Designing a minibinder for a lipocalin-like protein

The target is a lipocalin-like domain-containing protein from Flavobacteriaceae, or possibly one domain of it. Its site spans several strands and neighbouring loops, mixing aromatic and polar side chains.

Target sequence: MKKKLILVLFIVFACKNEIPEKNLTFLNGYWEIDQVVFADGSSKQYGVNTSVDFIKIENKKGFRKKAQPKLDGTFTASNDTDIIEITDNNGQFLVNFTNNSNSGIVNQRTEVLVTLTENEYTVRNLDGITYYYKRFEPINIQK

Starting binder, 75 residues: EEVLMAIYDDEKKGYTIFIEKSEDYLRIILLKNGKIIFKRKFAPDDPEAKEALREFAEEYDVDLEDLLEVYDKLQ

The predicted pose of the binder on its target:
């Protein structure tokens, strides 16, 4: 009986910290890493990045492409792609990545979506590392 | 494994186009609704790639100028 009571309390608290599902569209577009906080509390701050993430999500499914922007508006990138599926686990969104490398190795990882606004998002992985992302404006030099 | 890439993404049109180019191939990928609906490889300077873009634009209701913009960036 007490274990079931504890479970119910936990679910109630999770609902109060929920990101609205409609806001998942804010993930779309370009992002750059701003800060990483490691499990031991140490951190690394990023100023000028050579790499960005492009995310496109619809109906909780999509992809992420990591790329290095160039001044002419093109990118250099790996020819692989992270496949994204977002699942709801007890009132929290989990961002699940699958990447099939050219060597045939399937890499899967999961990050908990902690915050999400139009200009910032934060995820935490299973090792307790927290990644802070900020919106990146893509390079669009006309002509 | 490293490629040169150009991206077209306009949320109002509802599709995303990647073109990836290496020494070995040019690859065109169209996504709608978070799904790949078209993916094809060509030789890197294949003259038939551009004609295939015209057929693709018509078949999948994609603006040809968007496809050509991405394609031309990698030429």
């Amino acid at each position: 009986m007490k274990k079931k009571l504890i479970l119910v309390l936990f679910i109630v608290f999770a609902c109060k910290n929920e990101i609205p599902e409609k806001n998942l569209t804010f993930l779309n577009g370009y992002w750059e890493i701003d800060q990483v906080v490691f499990a031991d509390g140490s951190s690394k701050q990023y100023g000028v990045n050579t790499s960005v993430d492009f995310i496109k999500i619809e109906n909780k499914k999509g992809f992420r492409k990591k790329a290095q922007p160039k001044l002419d508006g093109t990118f250099t990138a790996s020819n692989d792609t992270d496949i994204i599926e977002i699942t709801d686990n007890n009132g929290q969104f989990l961002v699940n990545f699958t990447n099939n490398s050219n060597s045939g190795i399937v890499n899967q990882r999961t990050e908990v979506l902690v915050t999400l606004t139009e200009n910032e998002y934060t995820v935490r992985n299973l090792d307790g590392i927290t990644y802070y992302y900020k919106r990146f404006e893509p390079i669009n030099i006309q002509k | 494994e490293e490629v040169l890439m150009a991206i077209y993404d306009d949320e109002k049109k509802g599709y995303t186009i990647f073109i990836e180019k290496s020494e070995d191939y040019l690859r065109i990928i169209l996504l709608k609704n978070g799904k790949i609906i078209f993916k094809r490889k060509f030789a890197p300077d294949d003259p038939e790639a551009k004609e295939a873009l015209r057929e693709f634009a018509e078949e999948y209701d994609v603006d040809l100028e968007d496809l050509l913009e991405v394609y031309d960036k990698l030429q």

The binder's first strand pairs with the target's backbone at F75 and A77, while its side chains reach target residues including F54, K56, F63 and K65. Each step makes one or more swaps in the incumbent, the best design so far. All structures and outcomes here come from computation, not experiment.

1. Binder D9, in the first strand, rests against target F54 and forms a salt bridge with target K56. Does D9E give the target a stronger partner than the incumbent? Prediction: No, a far weaker one. The variant has no reliable bound arrangement. The charge is unchanged, so the longer side chain may fit poorly among its present neighbours.

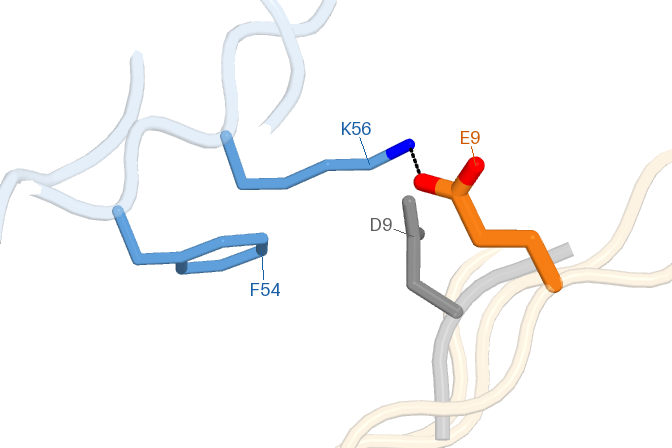
D9E near target F54 and K56, with the old side chain gray, the new one orange and target residues blue. These views use one predicted model apiece and draw its polar contacts as dashes; the text follows the consensus of the predictions, so the two can differ.

2. Besides D9's contacts with target F54 and K56, binder E20 in the second strand bridges to target K65, while first-strand A6 has no lasting contact. Is A6L/D9G/E20I worth pursuing? Prediction: No, it binds far worse. The model cannot place it with confidence. Removing the acidic partners of the target's lysines is a plausible cause, though no single swap can be blamed.

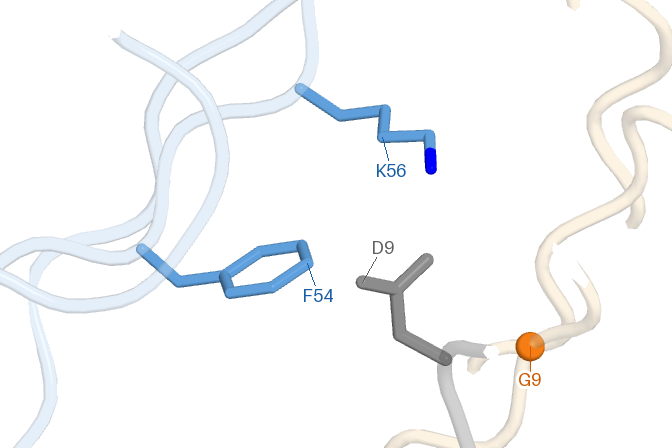
D9G, overlaid on the incumbent's pose, with target F54 and K56.

3. Binder G14, in the second strand, makes no consistent contact with the target. Is G14R worth it? Prediction: Probably not; binding falls sharply. No dependable pose emerges. The contacts do not explain this, but arginine may crowd a spot that suits glycine.

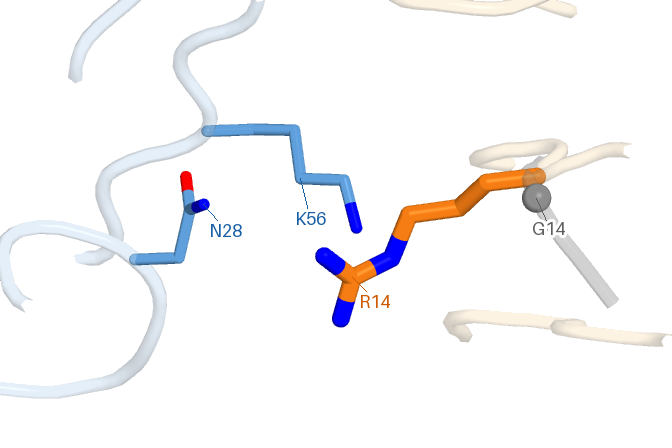
G14R, overlaid on the incumbent's pose, with target N28 and K56.

4. Binder T16, in the second strand, lies against target F54. What is the expected effect of T16S? Prediction: Greatly diminished binding. The variant's placement is uncertain. Serine lacks threonine's methyl group, which may help cover F54 in this version of the binder.

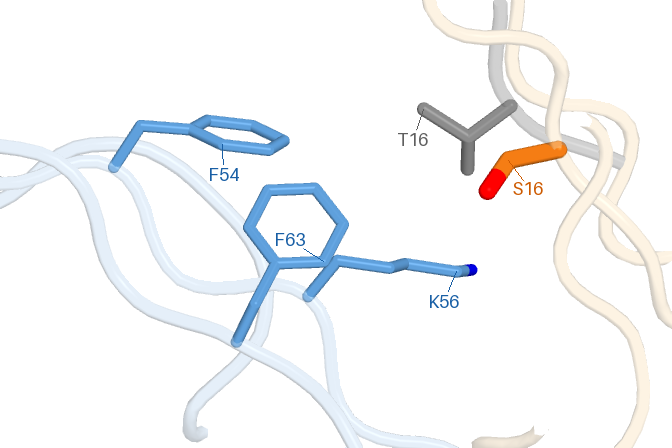
T16S with target F54, K56 and F63.

5. Binder K35, in the fourth strand, has no regular partner on the target. Does K35E make the binder stronger? Prediction: No, about equivalent. Glutamate finds no partner either, which probably explains why reversing the charge matters little. The starting design remains the incumbent.

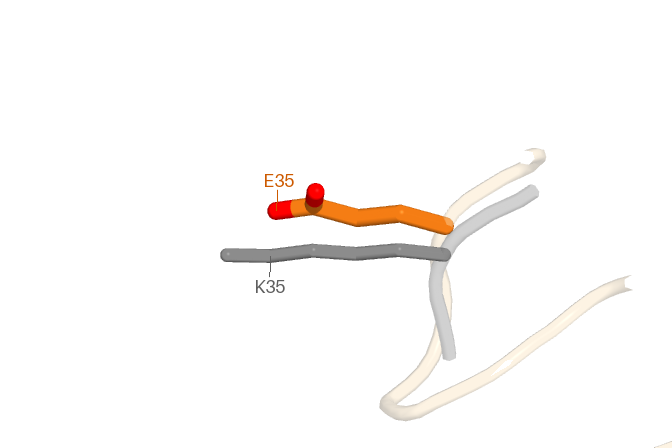
K35E, with no target residue close enough to draw.

6. Binder D9 and T16 both touch target F54, and D9 also pairs with target K56. Second-strand I17 has no stable contact. Is D9E/T16S/I17G worth pursuing? Prediction: Yes, it binds far better and becomes the incumbent. E9 keeps the bridge to K56, S16 settles against that lysine, and G17 grazes target F63. Elsewhere, binder E11 gains a bridge to K56, V3 meets target A77 and F18 meets target T81. D9E and T16S each did badly alone, so their effect evidently depends on context. Glycine may let the strand reseat, but I17G is never tested by itself.

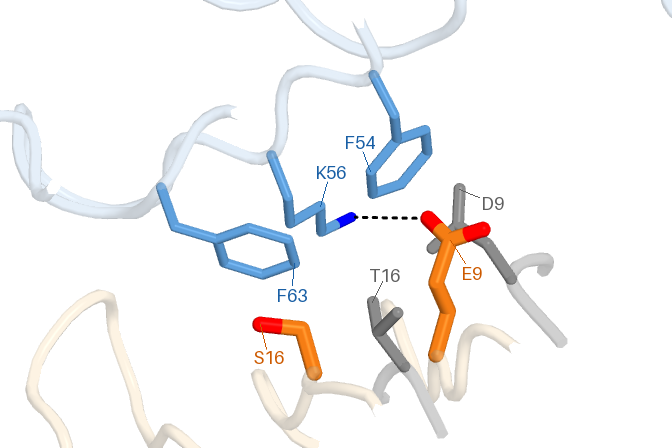
D9E and T16S with target F54, K56 and F63.

7. Binder I7, in the first strand, nestles against target F54 and F75. Is I7V worth making? Prediction: Probably not; binding drops steeply. Valine still reaches both rings, but binder V3 and M5 lose their packing against target A77, and E11 loses its bridge to target K56. The smaller side chain may underfill this aromatic patch and shift the strand.

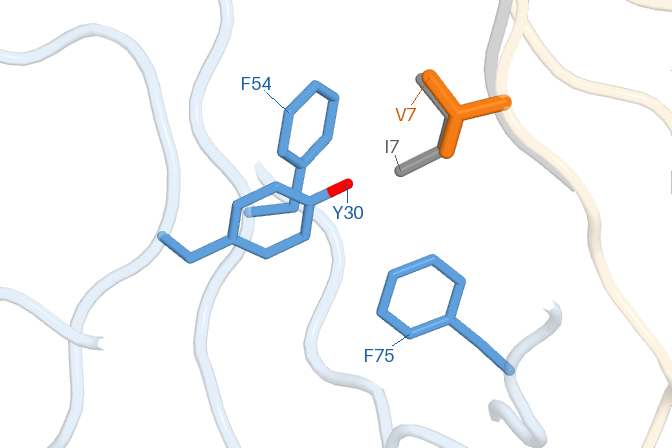
I7V with target Y30, F54 and F75.

8. Binder L74, in the second helix, only brushes target T74. What should L74R do to binding? Prediction: Diminish it greatly. No convincing complex is found. So faint a contact does not account for the loss; the leucine may instead support the binder's own fold.

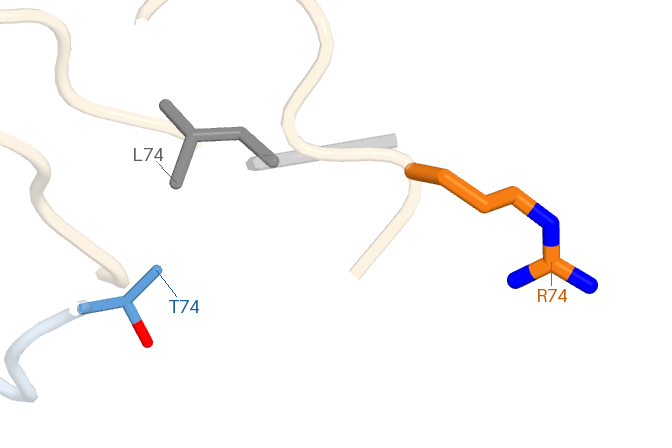
L74R, overlaid on the incumbent's pose, with target T74.

9. Binder I7 still sits against target F54 and F75. Does I7Q offer the target a stronger partner? Prediction: No, a much weaker one. The model finds no trustworthy pose. A polar amide is probably ill suited to these rings, and together with the valine result this suggests that both bulk and hydrophobicity matter.

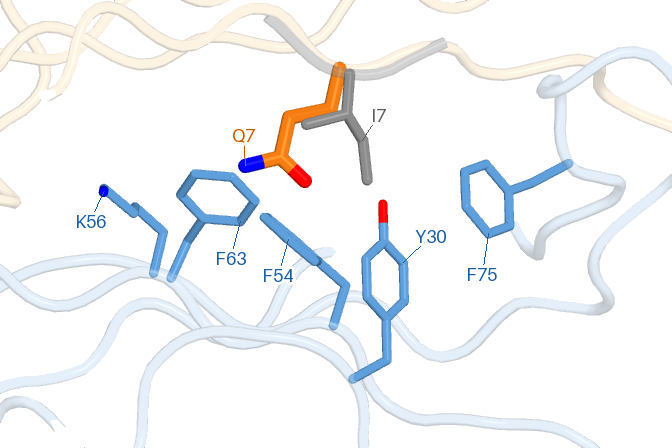
I7Q, overlaid on the incumbent's pose, with target Y30, F54, K56, F63 and F75.

10. Binder E1, at the chain's tip, forms a backbone hydrogen bond with target N79. First-strand E2 leans on target T76, and third-strand R27 lightly touches N79. Is E1L/E2R/R27I worth pursuing? Prediction: No, it binds much worse. L1 keeps the backbone bond and adds packing against N79, while R2 trades T76 for a hydrogen bond to target Q68 and contact with target A77. However, I27 loses touch with the target, and binder V3 no longer packs against A77. The new contacts apparently fail to compensate, though the swaps' effects cannot be separated.

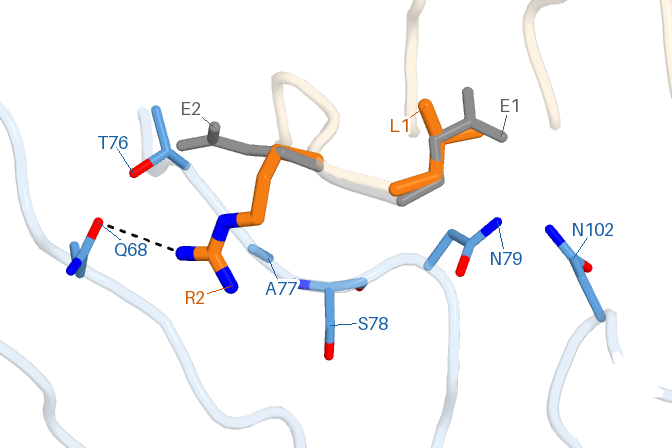
E1L and E2R with target Q68, T76, A77, S78, N79 and N102.

11. Binder E1 and V3 form backbone bonds with target N79 and A77 respectively, and V3's side chain touches both. Second-strand F18 lies among target F63, K65 and T81. Is E1L/V3M/F18R worth it? Prediction: Probably not; a large fall in binding is expected. The binder has no well-defined position. Putting a positive charge beside K65 in place of a packed ring is one possible cause, but the other swaps may contribute.

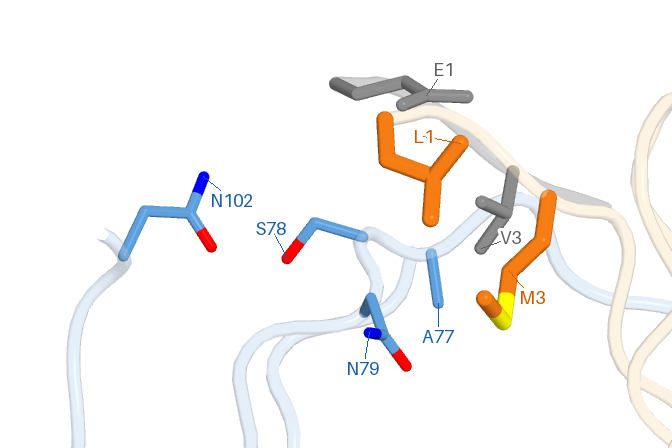
V3M and E1L with target A77, S78, N79 and N102.

12. Binder E11, in the loop after the first strand, forms a salt bridge with target K56. What effect is expected from E11T? Prediction: Enhanced binding, and this variant becomes the incumbent. T11 hydrogen-bonds to K56 instead. With binder E9 already supplying a negative charge, a short, neutral polar partner may suit the spot better, especially with target E58 nearby.

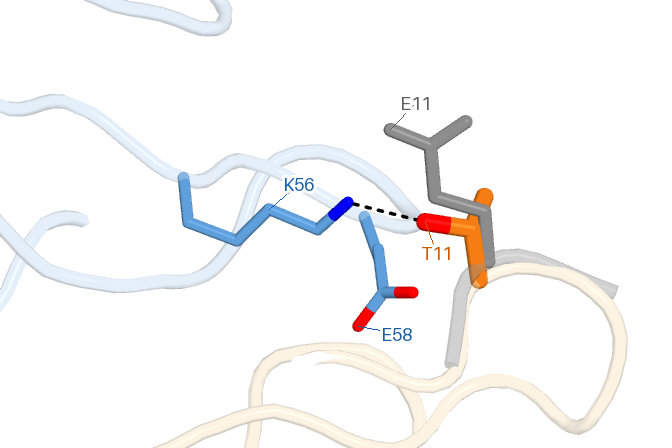
E11T with target K56 and E58.

13. Binder L31, in the third strand, packs against target G62 and F63. Does L31Q yield a stronger partner? Prediction: No, a far weaker one. Glutamine retains only F63. Binder T11 loses its hydrogen bond to target K56, and binder G34 its backbone bond to G62. A nonpolar side chain here probably helps seat this edge of the interface.

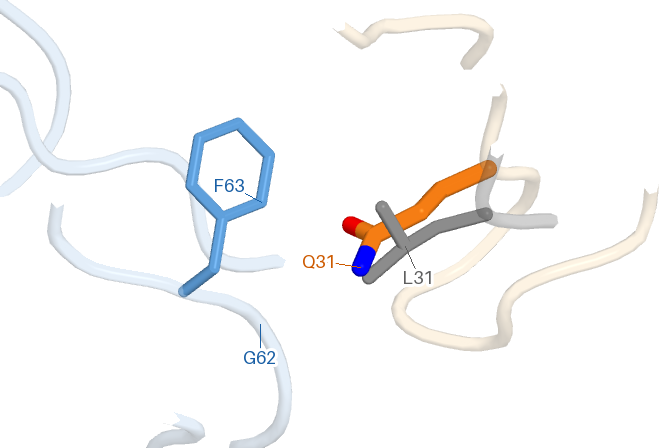
L31Q with target G62 and F63.

14. Binder T11 hydrogen-bonds to target K56 from its loop. Is T11I worth pursuing? Prediction: No, it binds worse. Isoleucine scarcely reaches K56, and binder L31 and G34 lose their contacts with target G62. Unlike threonine or glutamate, it has no side-chain oxygen to offer the lysine, which likely explains the decline.

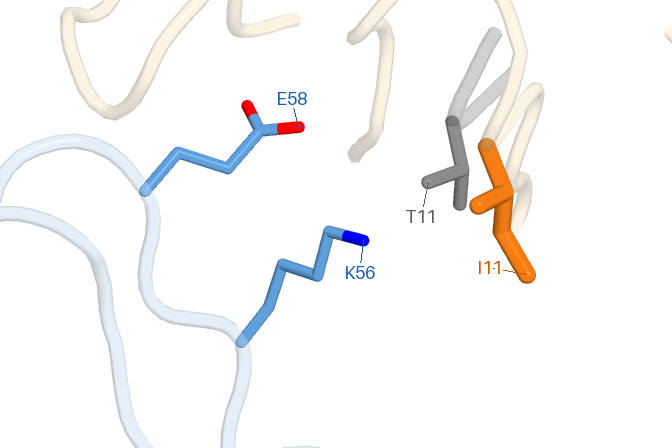
T11I with target K56 and E58.

15. Binder E20, in the second strand, forms a salt bridge with target K65. Is E20L worth it? Prediction: Probably not; binding falls a long way. Leucine only skims target N79. Binder E2 also loses its packing against target T76, as does V3 against A77 and N79. The bridge may help hold the start of the neighbouring strand in place.

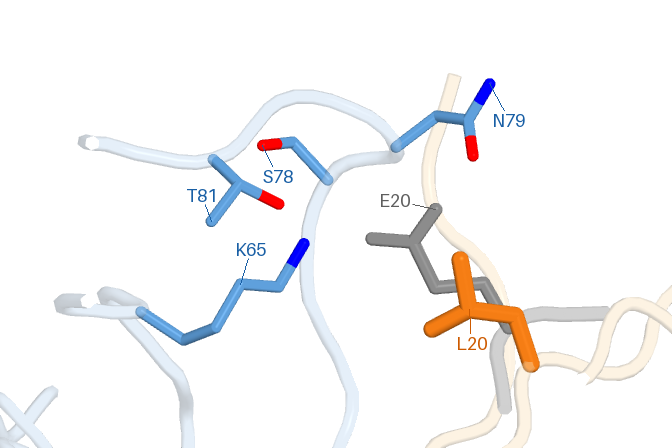
E20L with target K65, S78, N79 and T81.

16. Binder L31 still rests on target G62 and F63. What is the expected effect of L31F? Prediction: Enhanced binding, making this the incumbent. Phenylalanine gives up the G62 contact, keeps F63 and reaches target I83. Its larger ring probably covers more of a hydrophobic patch that glutamine suited poorly.

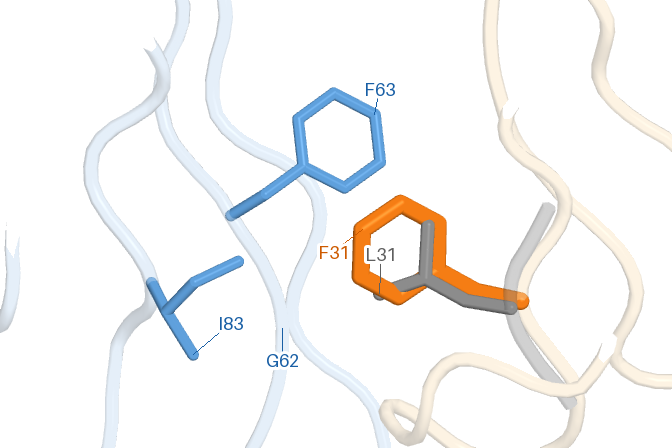
L31F with target G62, F63 and I83.

The best design overall carries D9E/E11T/T16S/I17G/L31F. It is predicted to bind far better than the starting design, with a confidently modelled interface.

Final binder: EEVLMAIYEDTKKGYSGFIEKSEDYLRIILFKNGKIIFKRKFAPDDPEAKEALREFAEEYDVDLEDLLEVYDKLQ

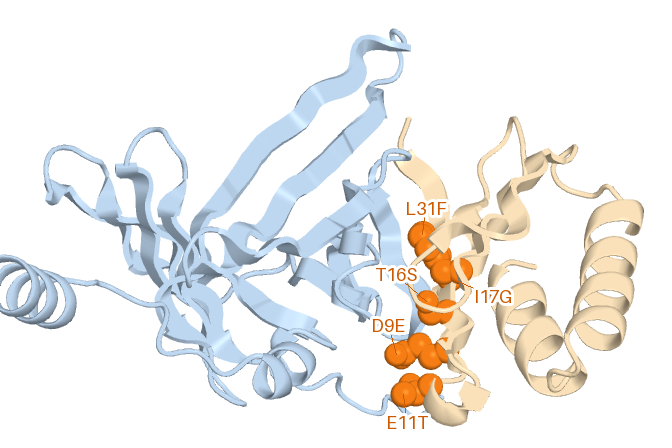
The final complex, with the target pale blue, the binder pale orange and side chains that differ from the start as orange spheres.

The predictions favor a binder that pairs its first strand with the target and covers the adjacent aromatic surface. Binder V3 and M5 supply backbone bonds to target A77 and F75. Position 7 needs a hydrophobic side chain of isoleucine's size against target Y30, F54 and F75. Phenylalanine is favored at position 31, against target F63 and I83, while binder F18 covers F63 as well.

Around this core, the target's lysines call for polar partners: an acid at binder position 20 for K65, and an acid at 9 plus threonine at 11 for K56. E9 and S16 are favored only as a set with G17.

The predictions argue against shrinking position 7, making 7 or 31 polar, making 11 or 20 hydrophobic, and placing arginine at 14 or 74, even though those last positions showed little or no contact with the target when tested.